# Designing a minibinder for an invasion associated locus B protein

The target is an invasion associated locus B family protein from Alphaproteobacteria. Its binding site lies mostly on β-strands, where hydrophobic patches mix with charged side chains. The binder has 72 residues.

Target sequence: MTGDGFMRRALVTTGAAIVAMAAAGFAHAQDQTQDRVVNGERFGAWTVNCEALAVNETVCVLNQRLVRSADRVFLAEFLAFDNAGEPGAFLAARVPLGVHFPSGFSIRPDQESEDVLELAWQSCATDLCEALIPLDAEQIEALSAADGAIAGYRPRFGADPLVFRVDLTGLADGLAALARATGNADADAGAEDDDTDASDAQTDQ

Starting binder: HFTEGLSPKQKRRMIAIFDMMRDQLLYPMRNNLPSDSTREIPDDLRLVYHEDGTFNVVDADGKVLARFPAHL

All structures and binding effects here come from computation, not experiment. Each round modifies the template, the best design so far, which stays in place unless a replacement is named. Substituted residues are the binder's, and the partners they touch are the target's.

## Round 1: M20Y

M20, in the binder's helix, rests against target E51 and V59. Is binding lower or higher after M20Y?

Prediction: Higher, and this design becomes the template. Y20 makes no steady contact, while binder K9 and Q10 settle against target A84. The contacts do not clearly explain the gain.

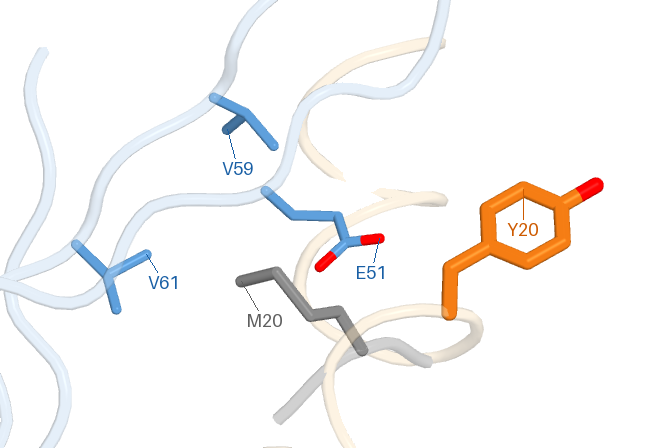
M20Y beside target E51, V59 and V61, with the old side chain gray, the new one orange and target residues blue. Only one of the repeated predictions is pictured each time, with dashes for its possible hydrogen bonds; the discussion ignores those that don't recur across predictions.

## Round 2: K9F/R39Y/F68V

Helix residue K9 pairs with target D186. On the binder's strands, R39 hydrogen-bonds to T47, and F68 lies against S106, R108 and I150. With K9F/R39Y/F68V, is binding tightened or loosened?

Prediction: Greatly loosened, by the look of it. The D186 salt bridge and the T47 bond disappear, and V68 only grazes R108. Any of these losses could contribute.

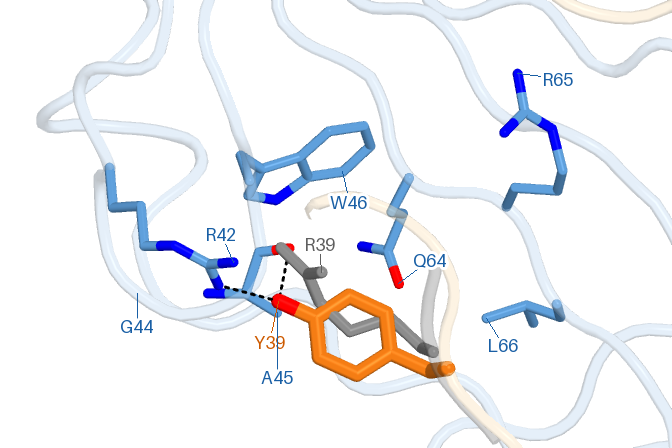
R39Y near target R42, A45, Q64 and L66.

## Round 3: L45Y

Loop residue L45 nestles against target V163, F164 and R165. What does L45Y do to binding?

Prediction: It impairs binding. Y45 keeps only F164, and binder D44 loses its salt bridge to target R165. An aromatic ring probably fits here less well than leucine.

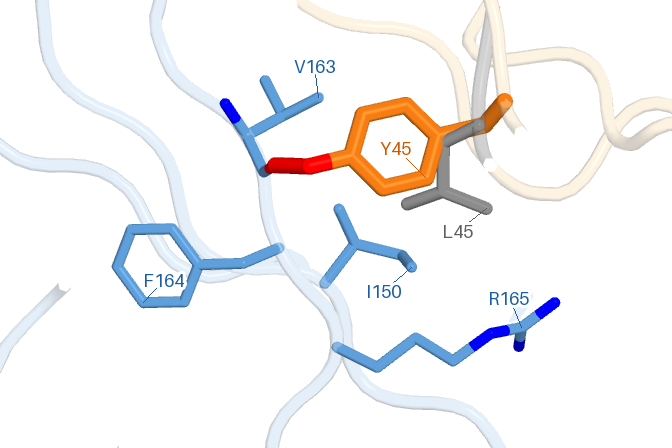
L45Y near target V163, F164 and R165.

## Round 4: H71W

Near the binder's C-terminus, H71 hydrogen-bonds to target E118 and, through its backbone, to S103. Is binding lower or higher after H71W?

Prediction: Lower. W71 keeps the backbone bond but loses E118, suggesting that the smaller, more polar ring suits this spot better.

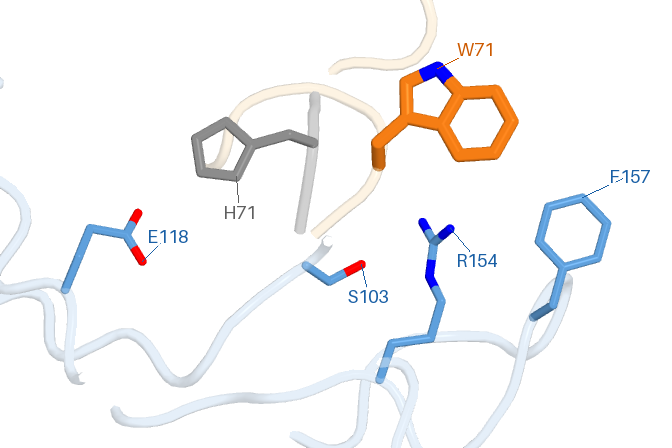
H71W near target S103, E118 and R154.

## Round 5: L25W/R30N/S37Q

In the helix, L25 touches target N49 and R65, and R30 pairs with D127. Loop residue S37 bonds to N63 and the R65 backbone. With L25W/R30N/S37Q, is binding tightened or loosened?

Prediction: Loosened, it appears. W25 and Q37 merely brush the target, and N30 has no steady partner. All three give up contacts, so none can be singled out.

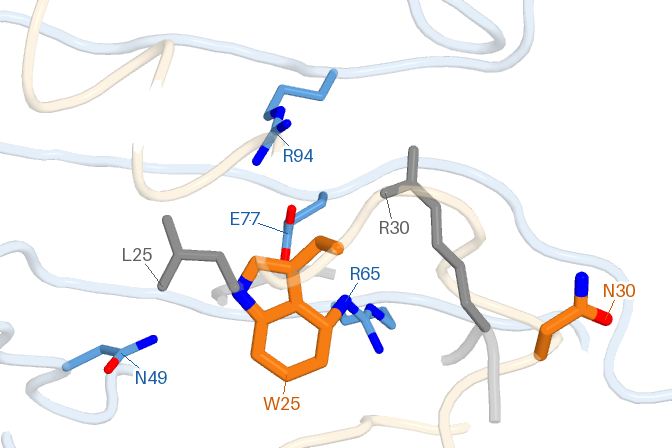
L25W and R30N near target N49, R65, E77 and R94, with the old binder laid onto the new pose.

## Round 6: I41Q

I41 sits on a strand that pairs with the target's backbone at V67 and S69, and its side chain meets L66 and L75. What does I41Q do to binding?

Prediction: It leaves binding essentially unchanged, and is not kept. Q41 preserves the pairing and trades L66 for F164 and R165, hydrogen-bonding to the R165 backbone. The exchanges may roughly cancel.

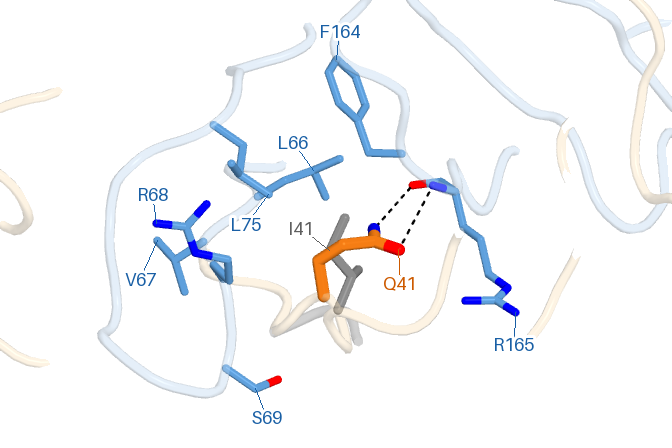
I41Q among target L66, L75, F164 and R165.

## Round 7: L25R

L25 lies against target N49, and its backbone bonds to R65. Is binding lower or higher after L25R?

Prediction: Lower. R25 loses both and touches L128 instead. A long, positive side chain plausibly sits poorly near target R65 and R94.

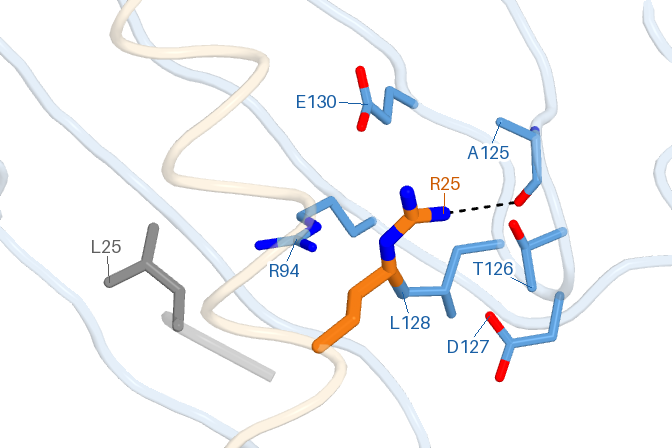
L25R near target R94, L128 and E130, with the old binder laid onto the new pose.

## Round 8: D43P/L45F/F55I

Loop residue D43 pairs with target R68, L45 touches V163 through R165, and strand residue F55 rests on P161. With D43P/L45F/F55I, is binding tightened or loosened?

Prediction: Loosened, by the look of it. I55 keeps P161 and F45 adds I150, but proline cannot form the R68 salt bridge. The lost charge or another ring at position 45 could be responsible.

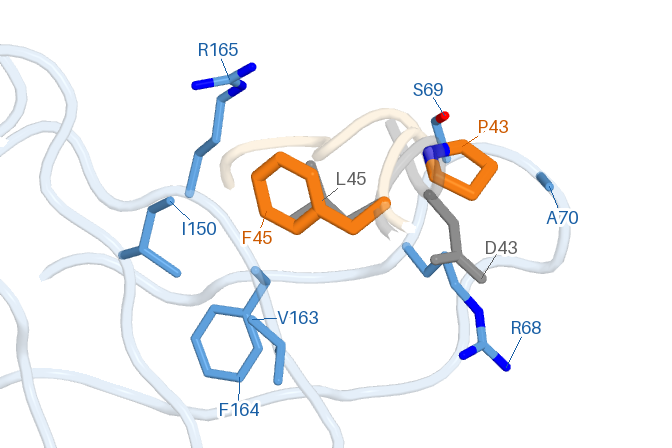
L45F and D43P near target R68, I150, V163 and R165.

## Round 9: F2I/F18Y/S37L

N-terminal F2 touches target L132 and P134, helix residue F18 meets F81, A92, E130 and L132, and S37 hydrogen-bonds to N63. What does F2I/F18Y/S37L do to binding?

Prediction: It impairs binding. I2 holds both partners, but Y18 keeps only E130 and L37 cannot bond to N63. The added hydroxyl at 18 may disturb a largely hydrophobic patch, though its effect is not isolated.

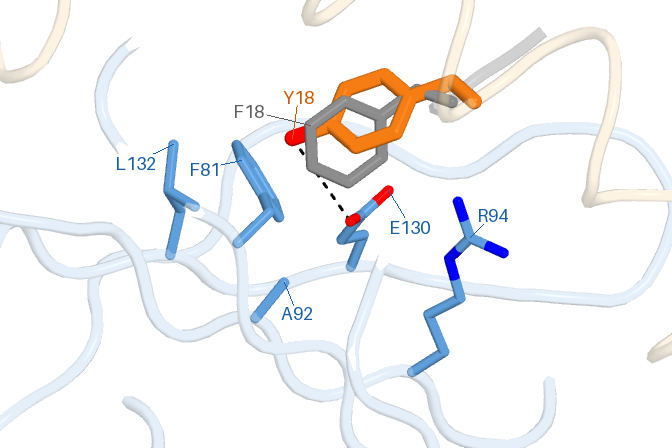
F18Y near target F81, A92, E130 and L132.

## Round 10: L25I

L25 contacts target N49 with its side chain and R65 with its backbone. Is binding lower or higher after L25I?

Prediction: Lower. I25 retains only the backbone bond. Since the two residues are isomers, shape probably matters here as well as hydrophobicity.

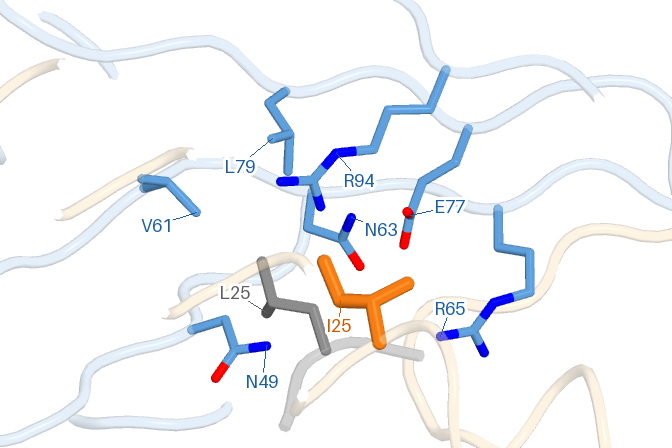
L25I near target N49, R65, E77 and R94.

## Round 11: D36E/R39F/L65M

The backbone of loop residue D36 bonds to target T47. R39 also bonds to T47 and sits near the like-charged R42, while strand residue L65 touches I150. With D36E/R39F/L65M, is binding tightened or loosened?

Prediction: Seemingly neither, so the template stands. Both T47 bonds go, but E36 pairs with R42. F39 keeps the strand pairing and lies against A45, Q64 and L66, and M65 keeps I150. Gains may offset losses.

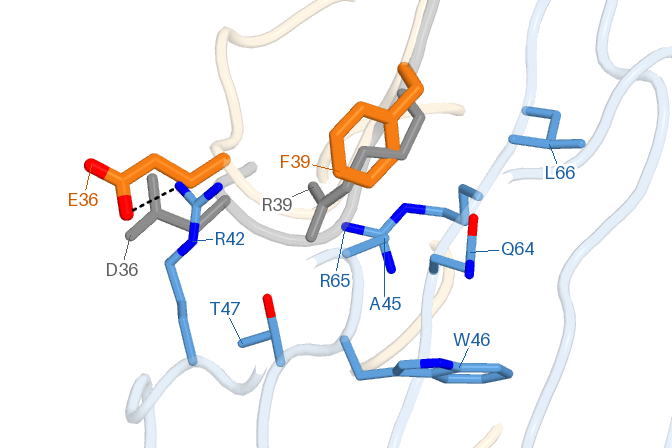
R39F and D36E near target R42, A45, T47 and L66.

## Round 12: I17W

Helix residue I17 fits against target V59, V61 and F81, and its backbone bonds to R94. What does I17W do to binding?

Prediction: It impairs binding. The binder shifts, W17 moves toward N83, A84 and F90, and binder K9 loses target D186. Tryptophan is probably too bulky for the original seat.

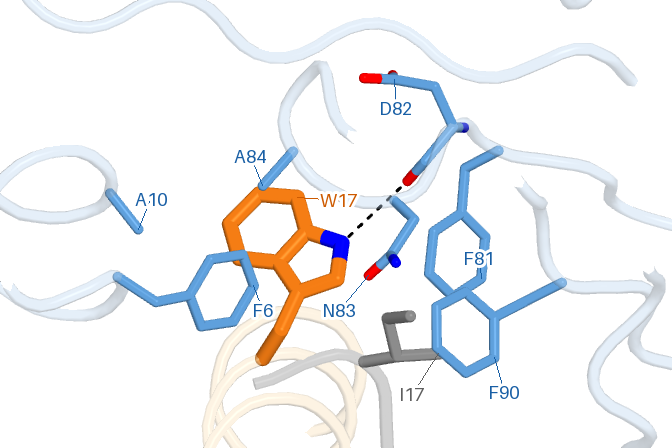
I17W near target F81, N83, A84 and F90, with the old binder laid onto the new pose.

## Round 13: I17V/P28D/I41Q

I17 touches target V59, V61 and F81, helix residue P28 has no steady partner, and I41 meets L66 and L75. Is binding lower or higher after I17V/P28D/I41Q?

Prediction: Higher, and all three substitutions join M20Y in the template. V17 sits against L79 and F81, D28 forms a salt bridge with R65, and Q41 again reaches R165. Because I41Q alone was neutral, the gain likely involves V17, D28 or both.

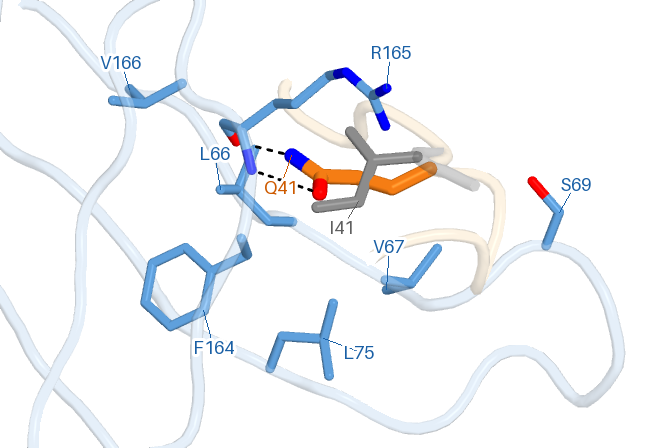
I41Q among target L66, L75, F164 and R165.

## Round 14: F2Y/L45F/F68R

F2 now touches target A120, L132 and P134. L45 lies along V163 through R165, and F68 covers S106, R108 and I150. With F2Y/L45F/F68R, is binding tightened or loosened?

Prediction: Loosened, it appears. F45 keeps leucine's partners, but Y2 holds only P134 and R68 of the binder scarcely reaches target R108. Lost hydrophobic packing is a plausible cause.

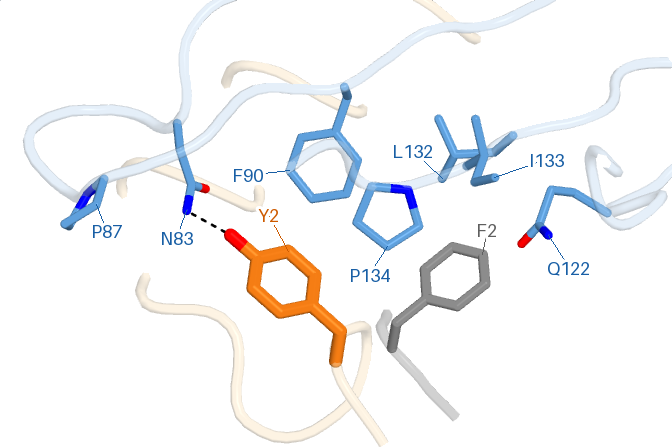
F2Y near target F90, L132 and P134.

## Round 15: L25I

In this template, L25 is surrounded by target R65, F74, E77, R94 and L128. What does L25I do to binding here?

Prediction: It impairs binding again. I25 loses R94 and L128, which suggests that isoleucine's earlier branch point fills the space less well.

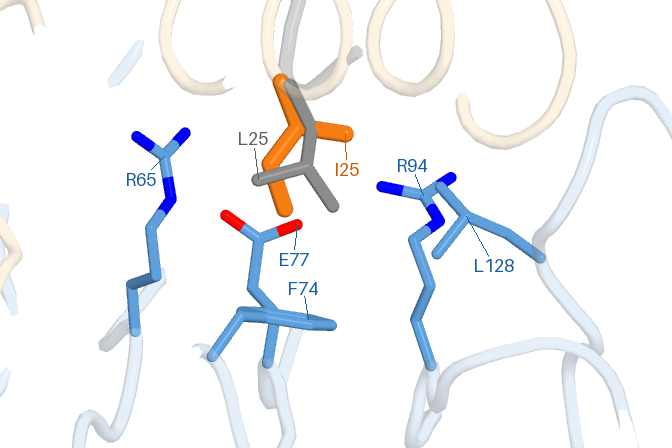
L25I among target R65, F74, E77, R94 and L128.

## Round 16: S37G/P42D/H71W

S37 bonds to target N63 and the R65 backbone. Loop residue P42 only grazes S69 and R165, and H71 now makes just faint contact with S103, E118 and R154. Is binding lower or higher after S37G/P42D/H71W?

Prediction: Much lower. G37 keeps only the backbone bond, and D42 and W71 hardly engage the target. H71W was already unfavorable alone, and adding glycine while removing proline may make both ends of the paired strand too flexible.

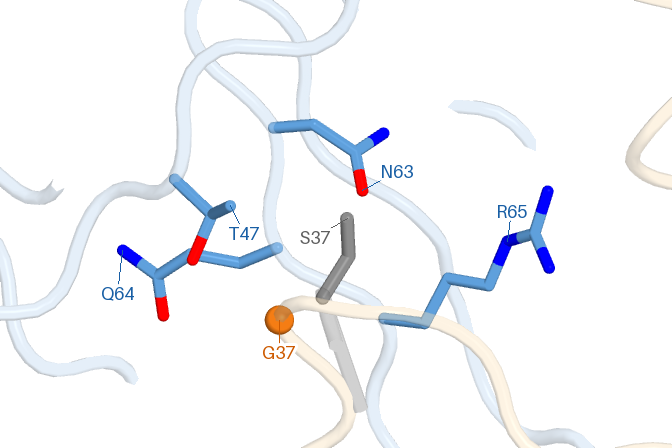
S37G near target T47, N63 and R65.

## Round 17: K9R/D28S/L45F

K9 pairs with target D186, D28 pairs with R65, and L45 touches V163 through R165. With K9R/D28S/L45F, is binding tightened or loosened?

Prediction: Loosened, by the look of it. R9 and F45 retain the old partners, while S28 reduces the R65 salt bridge to a hydrogen bond. That may be the cost, although every design with a ring at 45 has lost ground.

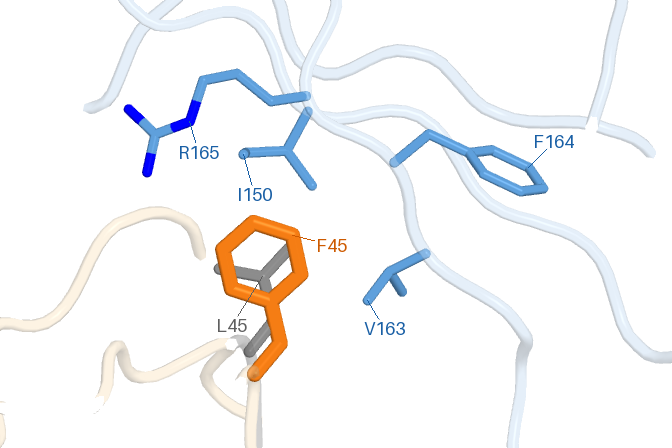
L45F near target I150, V163, F164 and R165.

## What the target wants

The best design comes from round 13 and carries I17V/M20Y/P28D/I41Q. It is predicted to bind far better than the start, with a confidently modelled interface.

Final binder: HFTEGLSPKQKRRMIAVFDYMRDQLLYDMRNNLPSDSTREQPDDLRLVYHEDGTFNVVDADGKVLARFPAHL

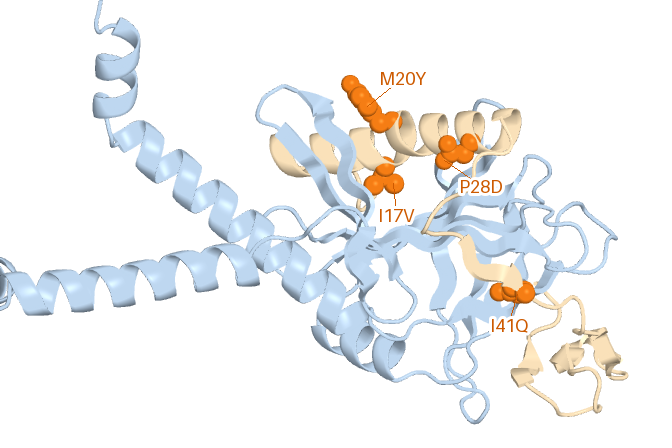
The final complex, with the target pale blue, the binder pale orange and side chains that differ from the start as orange spheres.

On the binder's helix, the predictions favor a compact aliphatic residue at 17 against target L79 and F81, tyrosine over methionine at 20, and leucine at 25 beside target F74 and L128. Binder 37, 39 and 41 anchor backbone pairing with target R65 through S69, and the side chains at 39 and 41 appear to allow some variety. Beyond that strand, leucine is favored at 45, along target V163 through R165, and histidine over tryptophan at 71.

Evidence from combined substitutions is less certain. It supports phenylalanine at binder 2, 18 and 68, serine at 37 for target N63, a positive charge at 9 for target D186, and an acid at 28 for target R65.

The predictions argue against tryptophan at 17 or 71, aromatic rings at 45, and replacing L25, even with isoleucine.